The target was the phage tail assembly chaperone protein (E, or 41 or 14) from Insolitispirillum peregrinum.

Target sequence: MNDDSSQAMSSADPSLYAVSLGSPVHLNGATYHTLHLRPPTVGDQLDAVKPGMSNAEAELALITRLTGVPLEVIRQLLLTDYHRLQEILLGFFSRTPGTSAGT

Starting minibinder sequence: DLLEQLEEVEELVEDALDEARAQGDPAFDDLEEELEEIYEDVRRVKRKVRRAERRGESLDEYRMDVMGLAIKYATAFIVLQELKAAKAAQ

Predicted structure:
């Protein structure tokens, strides 16, 4: 067995970073019932978020990168489903990421 | 709570601005401009959210603003650390 983990099972864990859509989205013959949002890496932030973006541009660029679905899927979400994605995403950025002693 | 998040982002941006300015190095000028824009925008959005709360209006339209500001701050903080590390290596 190797000592690094291995499978991306934790990044696809539906219980921590998943939103089961109250209204599934249909796009190009596919149906999306659940979206999975992985935590961003430093590279994700630097690649998705550029100086001068509007607030909406920054959020949508990062969400499409972290969910791996086309922006058009995100645009079709019910607001209540989208708000659940936003709550997960806010959890990544709240509580002072640079403050090691925070809680 | 959107106001709590905005207040947290505001403090973080102020701290990052102070740190960037304390470097006294032109390499930080573009970062300072971005942080200043984020700071000003945080304050504008706070006023809008407070007004909407007093009126009992939905806050849904402000969620992208709050999230976008937090995201932009997080990236600016990364850039700050990278510039500081590059300066220290000189």

All structures and binding effects below are model predictions, and experiments might show something different.

## Mutant 1

Changing the binder's L to F at position 12 and D to I at position 41 sharply reduced predicted binding. L12, in helix 1, had made no lasting target contact, whereas D41, in helix 2, had hydrogen-bonded to target N55. Isoleucine cannot form that side-chain bond, but the mutant could not be placed reliably on the target, so the cause stayed uncertain.

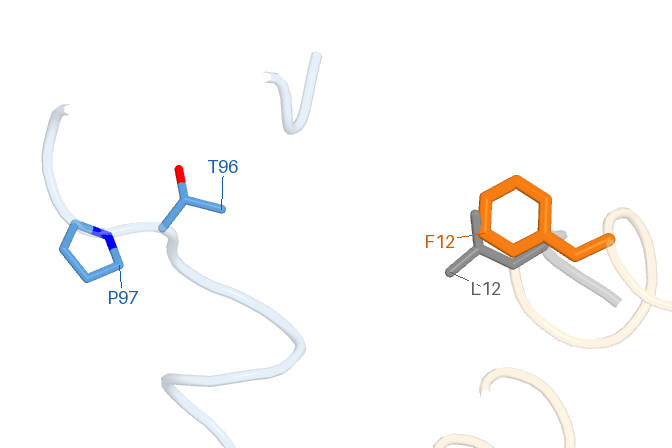
L to F at position 12 near target T96 and P97, with the old side chain gray, the new one orange and target residues blue. Here and below, any dashes link polar atoms that lie close in one sampled model; only those that persist from model to model count as bonds in the text.

## Mutant 2

With E to K at position 8 and K to M at position 72, computed binding went down steeply. E8 had only grazed target R95, but K72, in helix 3, had hydrogen-bonded to target N55 and the M53 backbone. No dependable complex emerged, though losing lysine's amino group was a plausible cause.

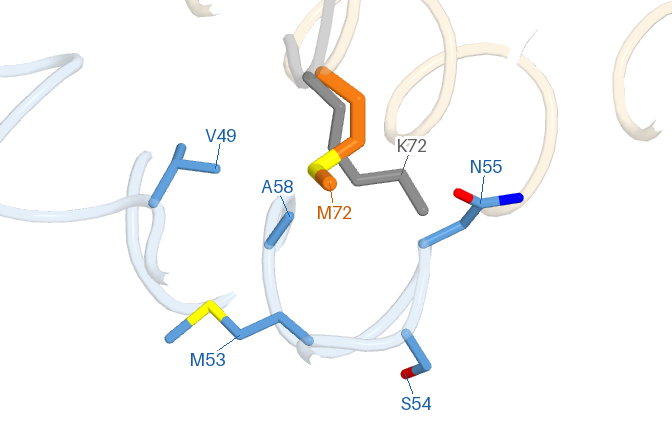
K to M at position 72, with target M53, N55 and A58.

## Mutant 3

A single substitution, L to H at position 69, greatly reduced predicted binding. Leucine had rested against target N55. A more polar, rigid ring may have fitted poorly there, although the modelled complex was too uncertain to show this.

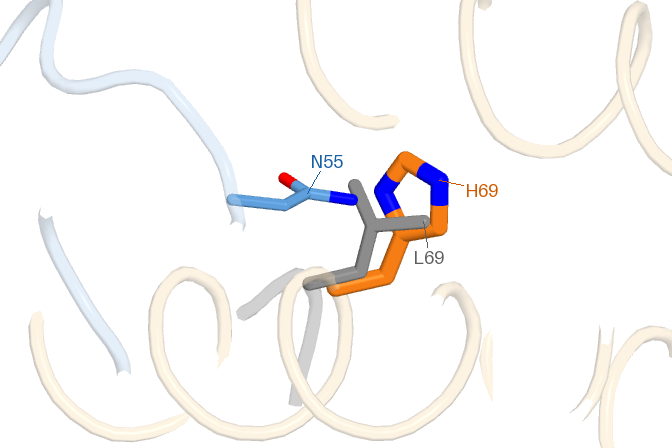
L to H at position 69, with target N55.

## Mutant 4

Computed binding went up with A to M at position 70. Alanine had made no stable contact, while the longer methionine just reached target L90 and F93, probably covering more of this hydrophobic patch. The mutant replaced the starting sequence as the working design.

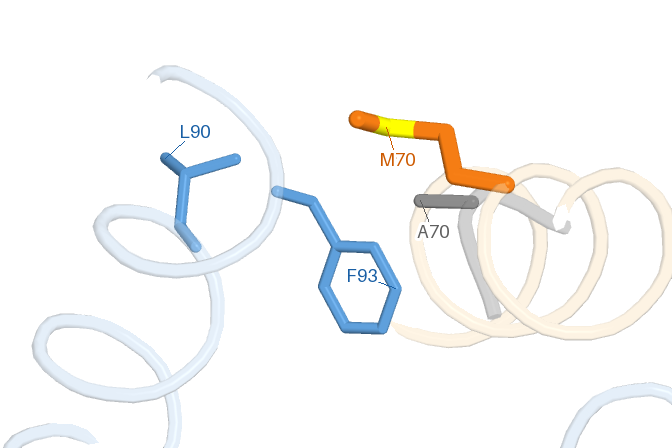
A to M at position 70, with target L90 and F93.

## Mutant 5

Together, A to I at position 74 and T to S at position 75 left predicted binding essentially unchanged. Isoleucine added contact with target Q45. Serine kept the hydrogen bonds to Q45 but, lacking threonine's methyl group, lost target L46. Gains and losses may have cancelled, and neither substitution was kept.

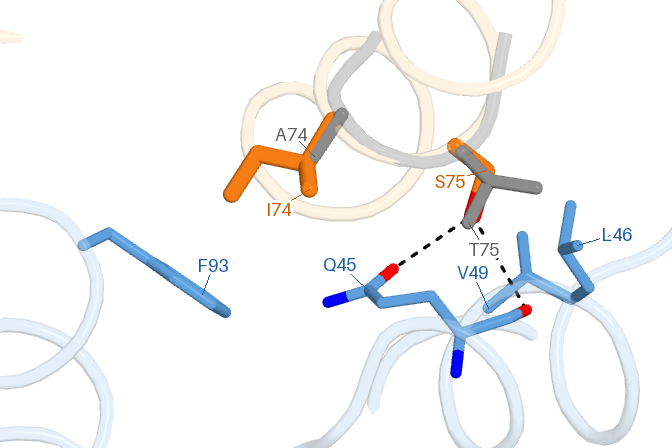
T to S at position 75 and A to I at position 74, with target Q45, L46, V49 and F93.

## Mutant 6

Predicted binding improved with V to S at position 13 and M to L at position 67. Position 13 had no steady target contact in either form. L67 retained methionine's contacts with target E59, L89 and L90 and added Q86, suggesting a better fit for the branched side chain. The two effects were not separated, and both substitutions entered the working design.

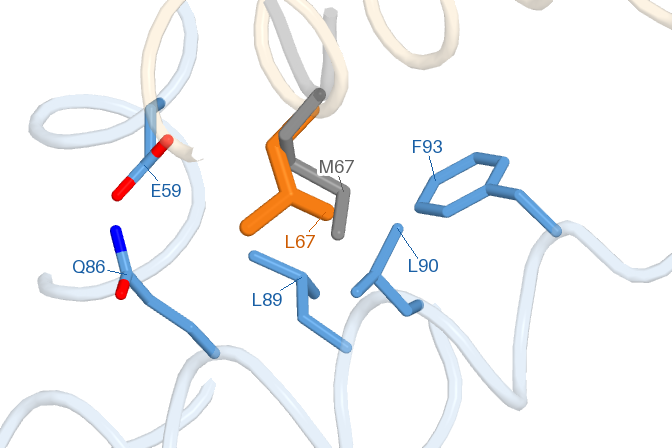
M to L at position 67, with target E59, Q86, L89 and L90.

## Mutant 7

Combining M to R at position 64 with M to L at position 70 strongly reduced predicted binding. L70 still met target F93, but R64 lost target E59 and Y82, keeping only A56. The long, charged arginine was therefore the likelier cause.

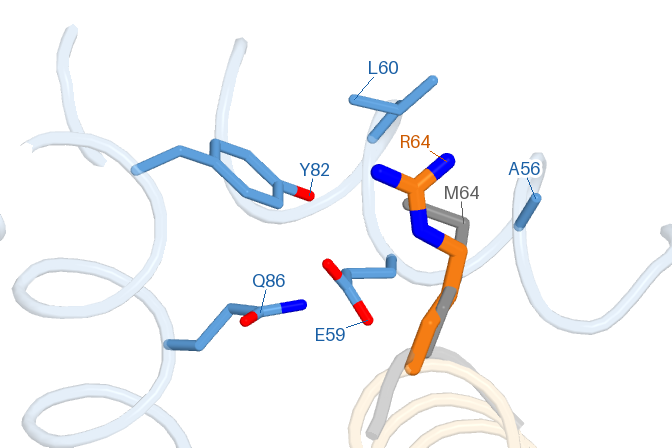
M to R at position 64, with target A56, E59 and Y82.

## Mutant 8

After E to R at position 34 and L to R at position 67, computed binding went far down. E34 had lain against target P51, and L67 among target E59, Q86, L89 and L90. Burying a charge beside those leucines would probably be costly, but there was no trustworthy structure to apportion the loss.

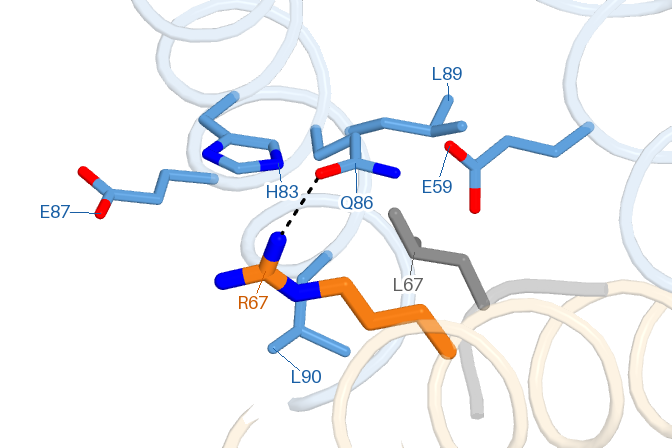
L to R at position 67, with target E59, Q86, L89 and L90.

## Mutant 9

The pair D to V at position 60 and M to T at position 64 improved predicted binding. Valine reached target H83, which aspartate had not engaged. Threonine gave up target Y82 but stayed against A56 and E59 and formed hydrogen bonds to E59 and Q86. Either the added packing or the new bonds could explain the gain, and both substitutions were carried forward.

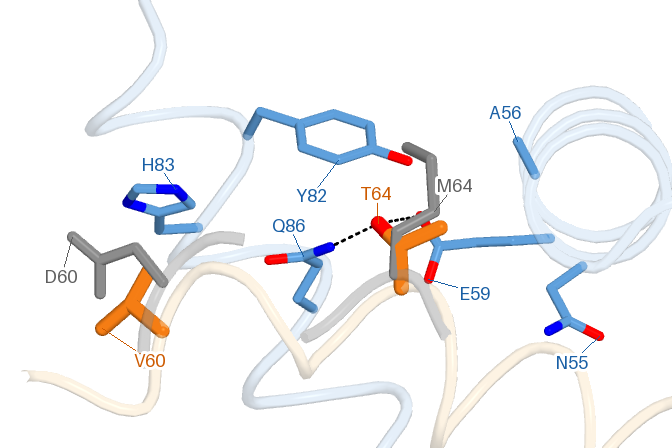
M to T at position 64 and D to V at position 60, with target A56, E59, H83 and Q86.

## Mutant 10

Predicted binding was about the same with L to I at position 67 and M to L at position 70. I67 touched the same target residues as leucine, and L70 still met target F93. Both sites appeared to tolerate similar hydrophobic side chains, but the working design kept L67 and M70.

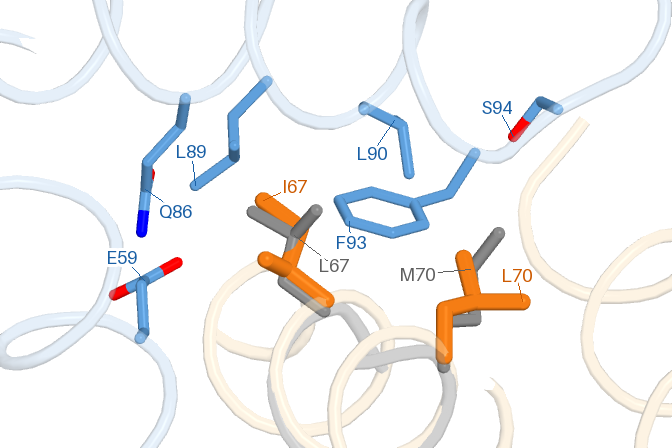
L to I at position 67 and M to L at position 70, with target L89, L90 and F93.

## Mutant 11

Substituting D to Q at position 41 and T to K at position 64 sent computed binding sharply down. Q41 preserved the hydrogen bond to target N55, whereas K64 only brushed target E59 and Q86. Neighbouring binder residues R63 and D65 also lost hydrogen bonds, suggesting that lysine disturbed this whole stretch of the interface.

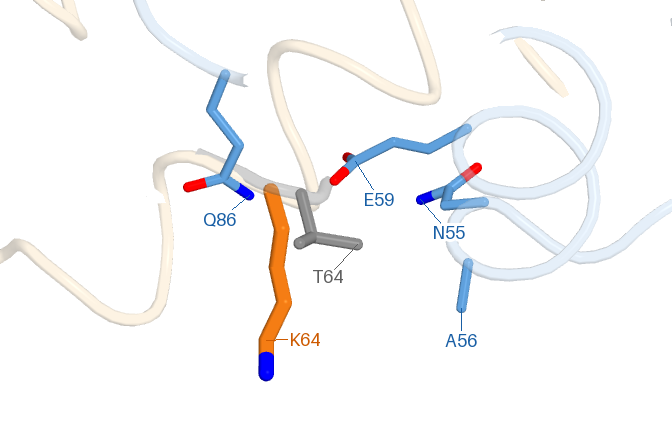
T to K at position 64, with target A56, E59 and Q86.

## Mutant 12

Predicted binding was much reduced by V to T at position 60 and K to W at position 72. T60 maintained contact with target H83, but tryptophan replaced none of lysine's interactions with target M53, N55 and A58. Binder E34 and D41 lost their hydrogen bonds too, pointing to the bulky ring as the probable cause.

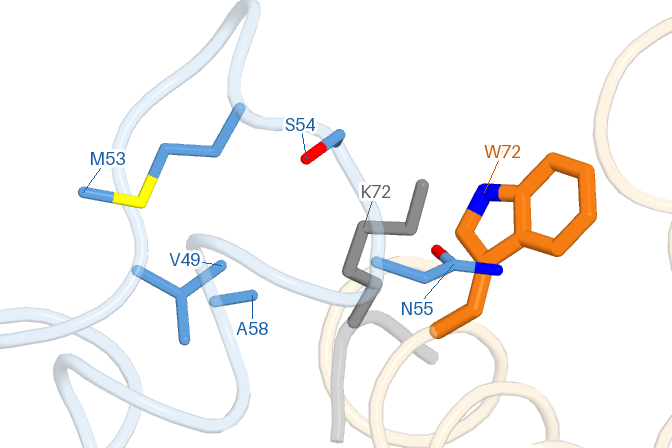
K to W at position 72, with target M53, N55 and A58.

## Mutant 13

Introducing E to L at position 8 and A to D at position 74 left predicted binding roughly unchanged. L8 settled against target R95 and P97, and D74 formed a salt bridge with R95. The added contacts did not explain the flat outcome, and neither substitution was retained.

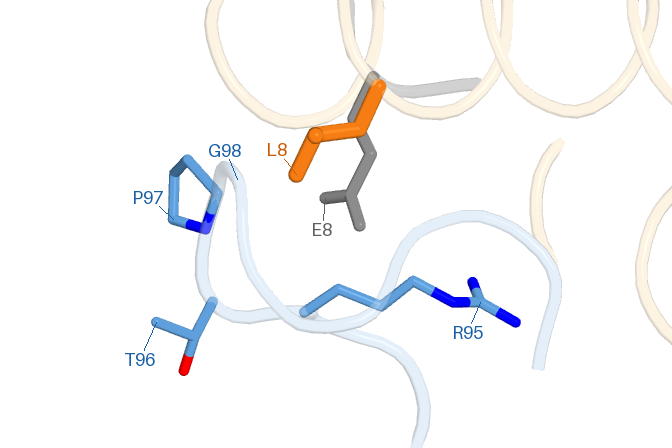
E to L at position 8, with target R95 and P97.

## Mutant 14

Computed binding went down heavily with E to T at position 34 and I to E at position 71. T34 lost the hydrogen bond to the target's G52 backbone and scarcely reached P51. E71 bonded to the target's E59 backbone but brought a carboxylate among V49, L62 and F93. Stripping water from that charge probably cost more than the bond returned.

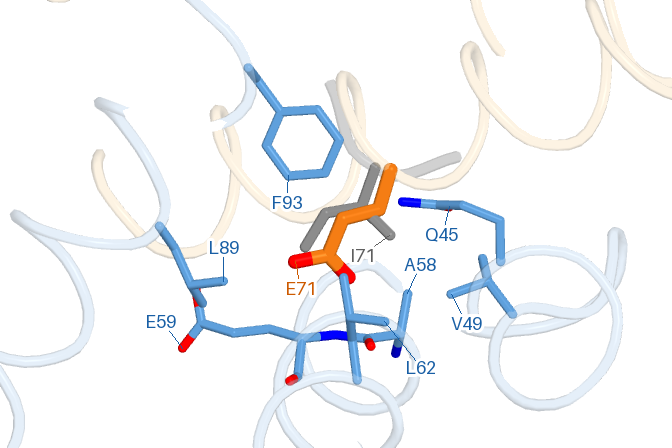
I to E at position 71, with target V49, E59, L62 and F93.

## Mutant 15

With L to M at position 2 and I to F at position 71, predicted binding was greatly reduced. M2 lost leucine's contact with target L90, and F71 traded target V49 for L89. The pocket may have required a particular shape as well as hydrophobicity, although position 2 could also have contributed.

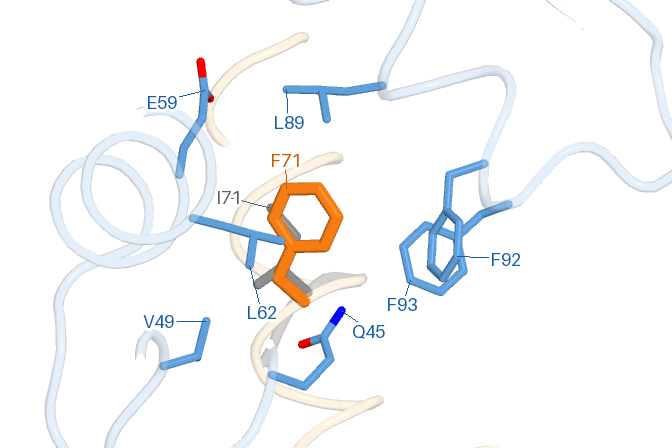
I to F at position 71, with target V49, L62, L89 and F93.

## Mutant 16

Changing F to L at position 77 made no appreciable difference to computed binding. Neither side chain engaged the target consistently, which fitted that result. The working design kept F77.

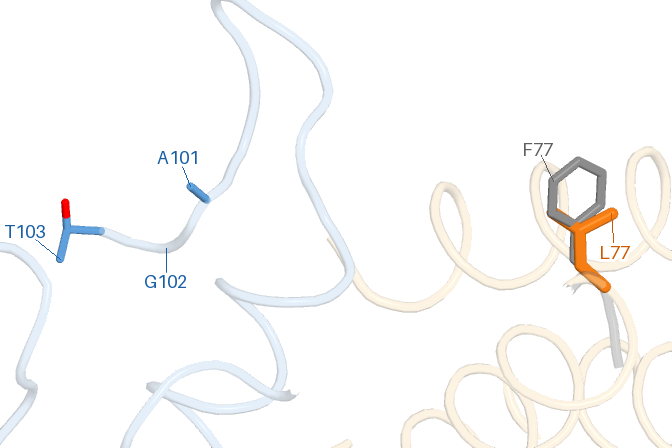
F to L at position 77, with target A101, G102 and T103.

## Mutant 17

The substitutions E to K at position 34 and T to L at position 64 severely reduced predicted binding. K34 lost the bond to the target's G52 backbone. L64 still touched target A56 and E59 but had no hydroxyl to bond with E59 and Q86. Either polar loss could have mattered.

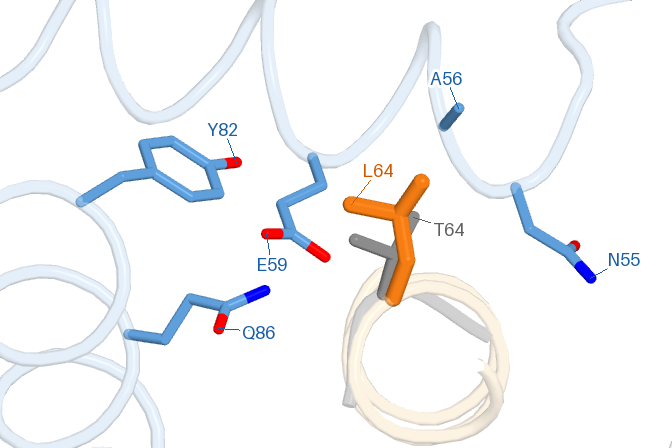
T to L at position 64, with target A56, E59 and Q86.

## Mutant 18

Predicted binding was effectively unchanged by E to D at position 82. Both acidic side chains only skimmed target L46, so shortening probably cost little. The substitution was not kept.

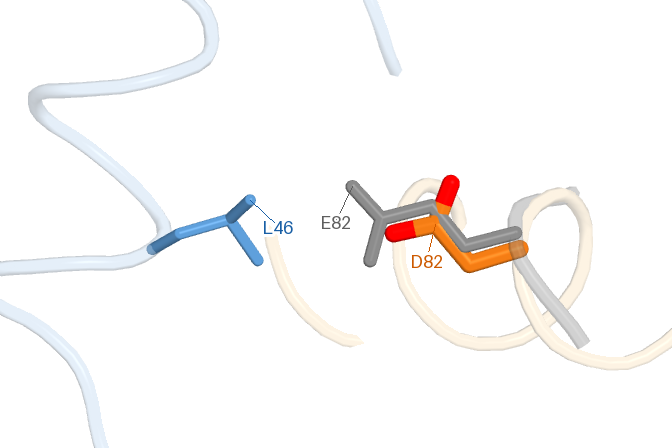
E to D at position 82, with target L46.

## The final design

Mutant 9 was the best design overall, with predicted binding far above that of the start. It carried V to S at position 13, D to V at position 60, M to T at position 64, M to L at position 67 and A to M at position 70.

Final sequence: DLLEQLEEVEELSEDALDEARAQGDPAFDDLEEELEEIYEDVRRVKRKVRRAERRGESLVEYRTDVLGLMIKYATAFIVLQELKAAKAAQ

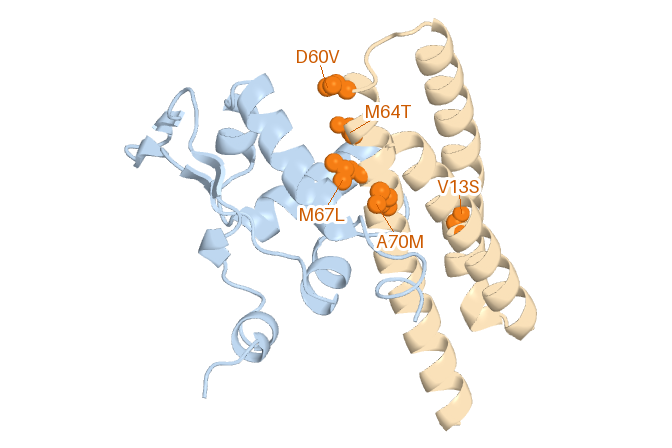
The final complex, with the target pale blue, the binder pale orange and side chains that differ from the start as orange spheres.

## What the predictions favored

Binder helix 3 carried most of the interface. The predictions favored nonpolar, nonaromatic side chains at its centre: leucine or isoleucine at 67 against target L89 and L90, methionine or leucine at 70 against target F93, and isoleucine at 71 among target V49, L62 and F93. Binder V60 and I78 extended this face. Only the gain at position 70 was isolated by a single substitution.

Around that centre, the predictions favored well-placed hydrogen bonds: a small hydroxyl-bearing threonine at 64 for target E59 and Q86, lysine at 72 for target M53 and N55, and threonine or serine at 75 for target Q45. They also supported keeping binder D41, D65 and L69 around target N55, and binder E34 beside target P51 and G52.

The choices to avoid were histidine at 69 and, on the weaker evidence of paired substitutions, charge at 67 or 71, an aromatic ring at 71, arginine, lysine or leucine at 64, and replacement of K72 or E34.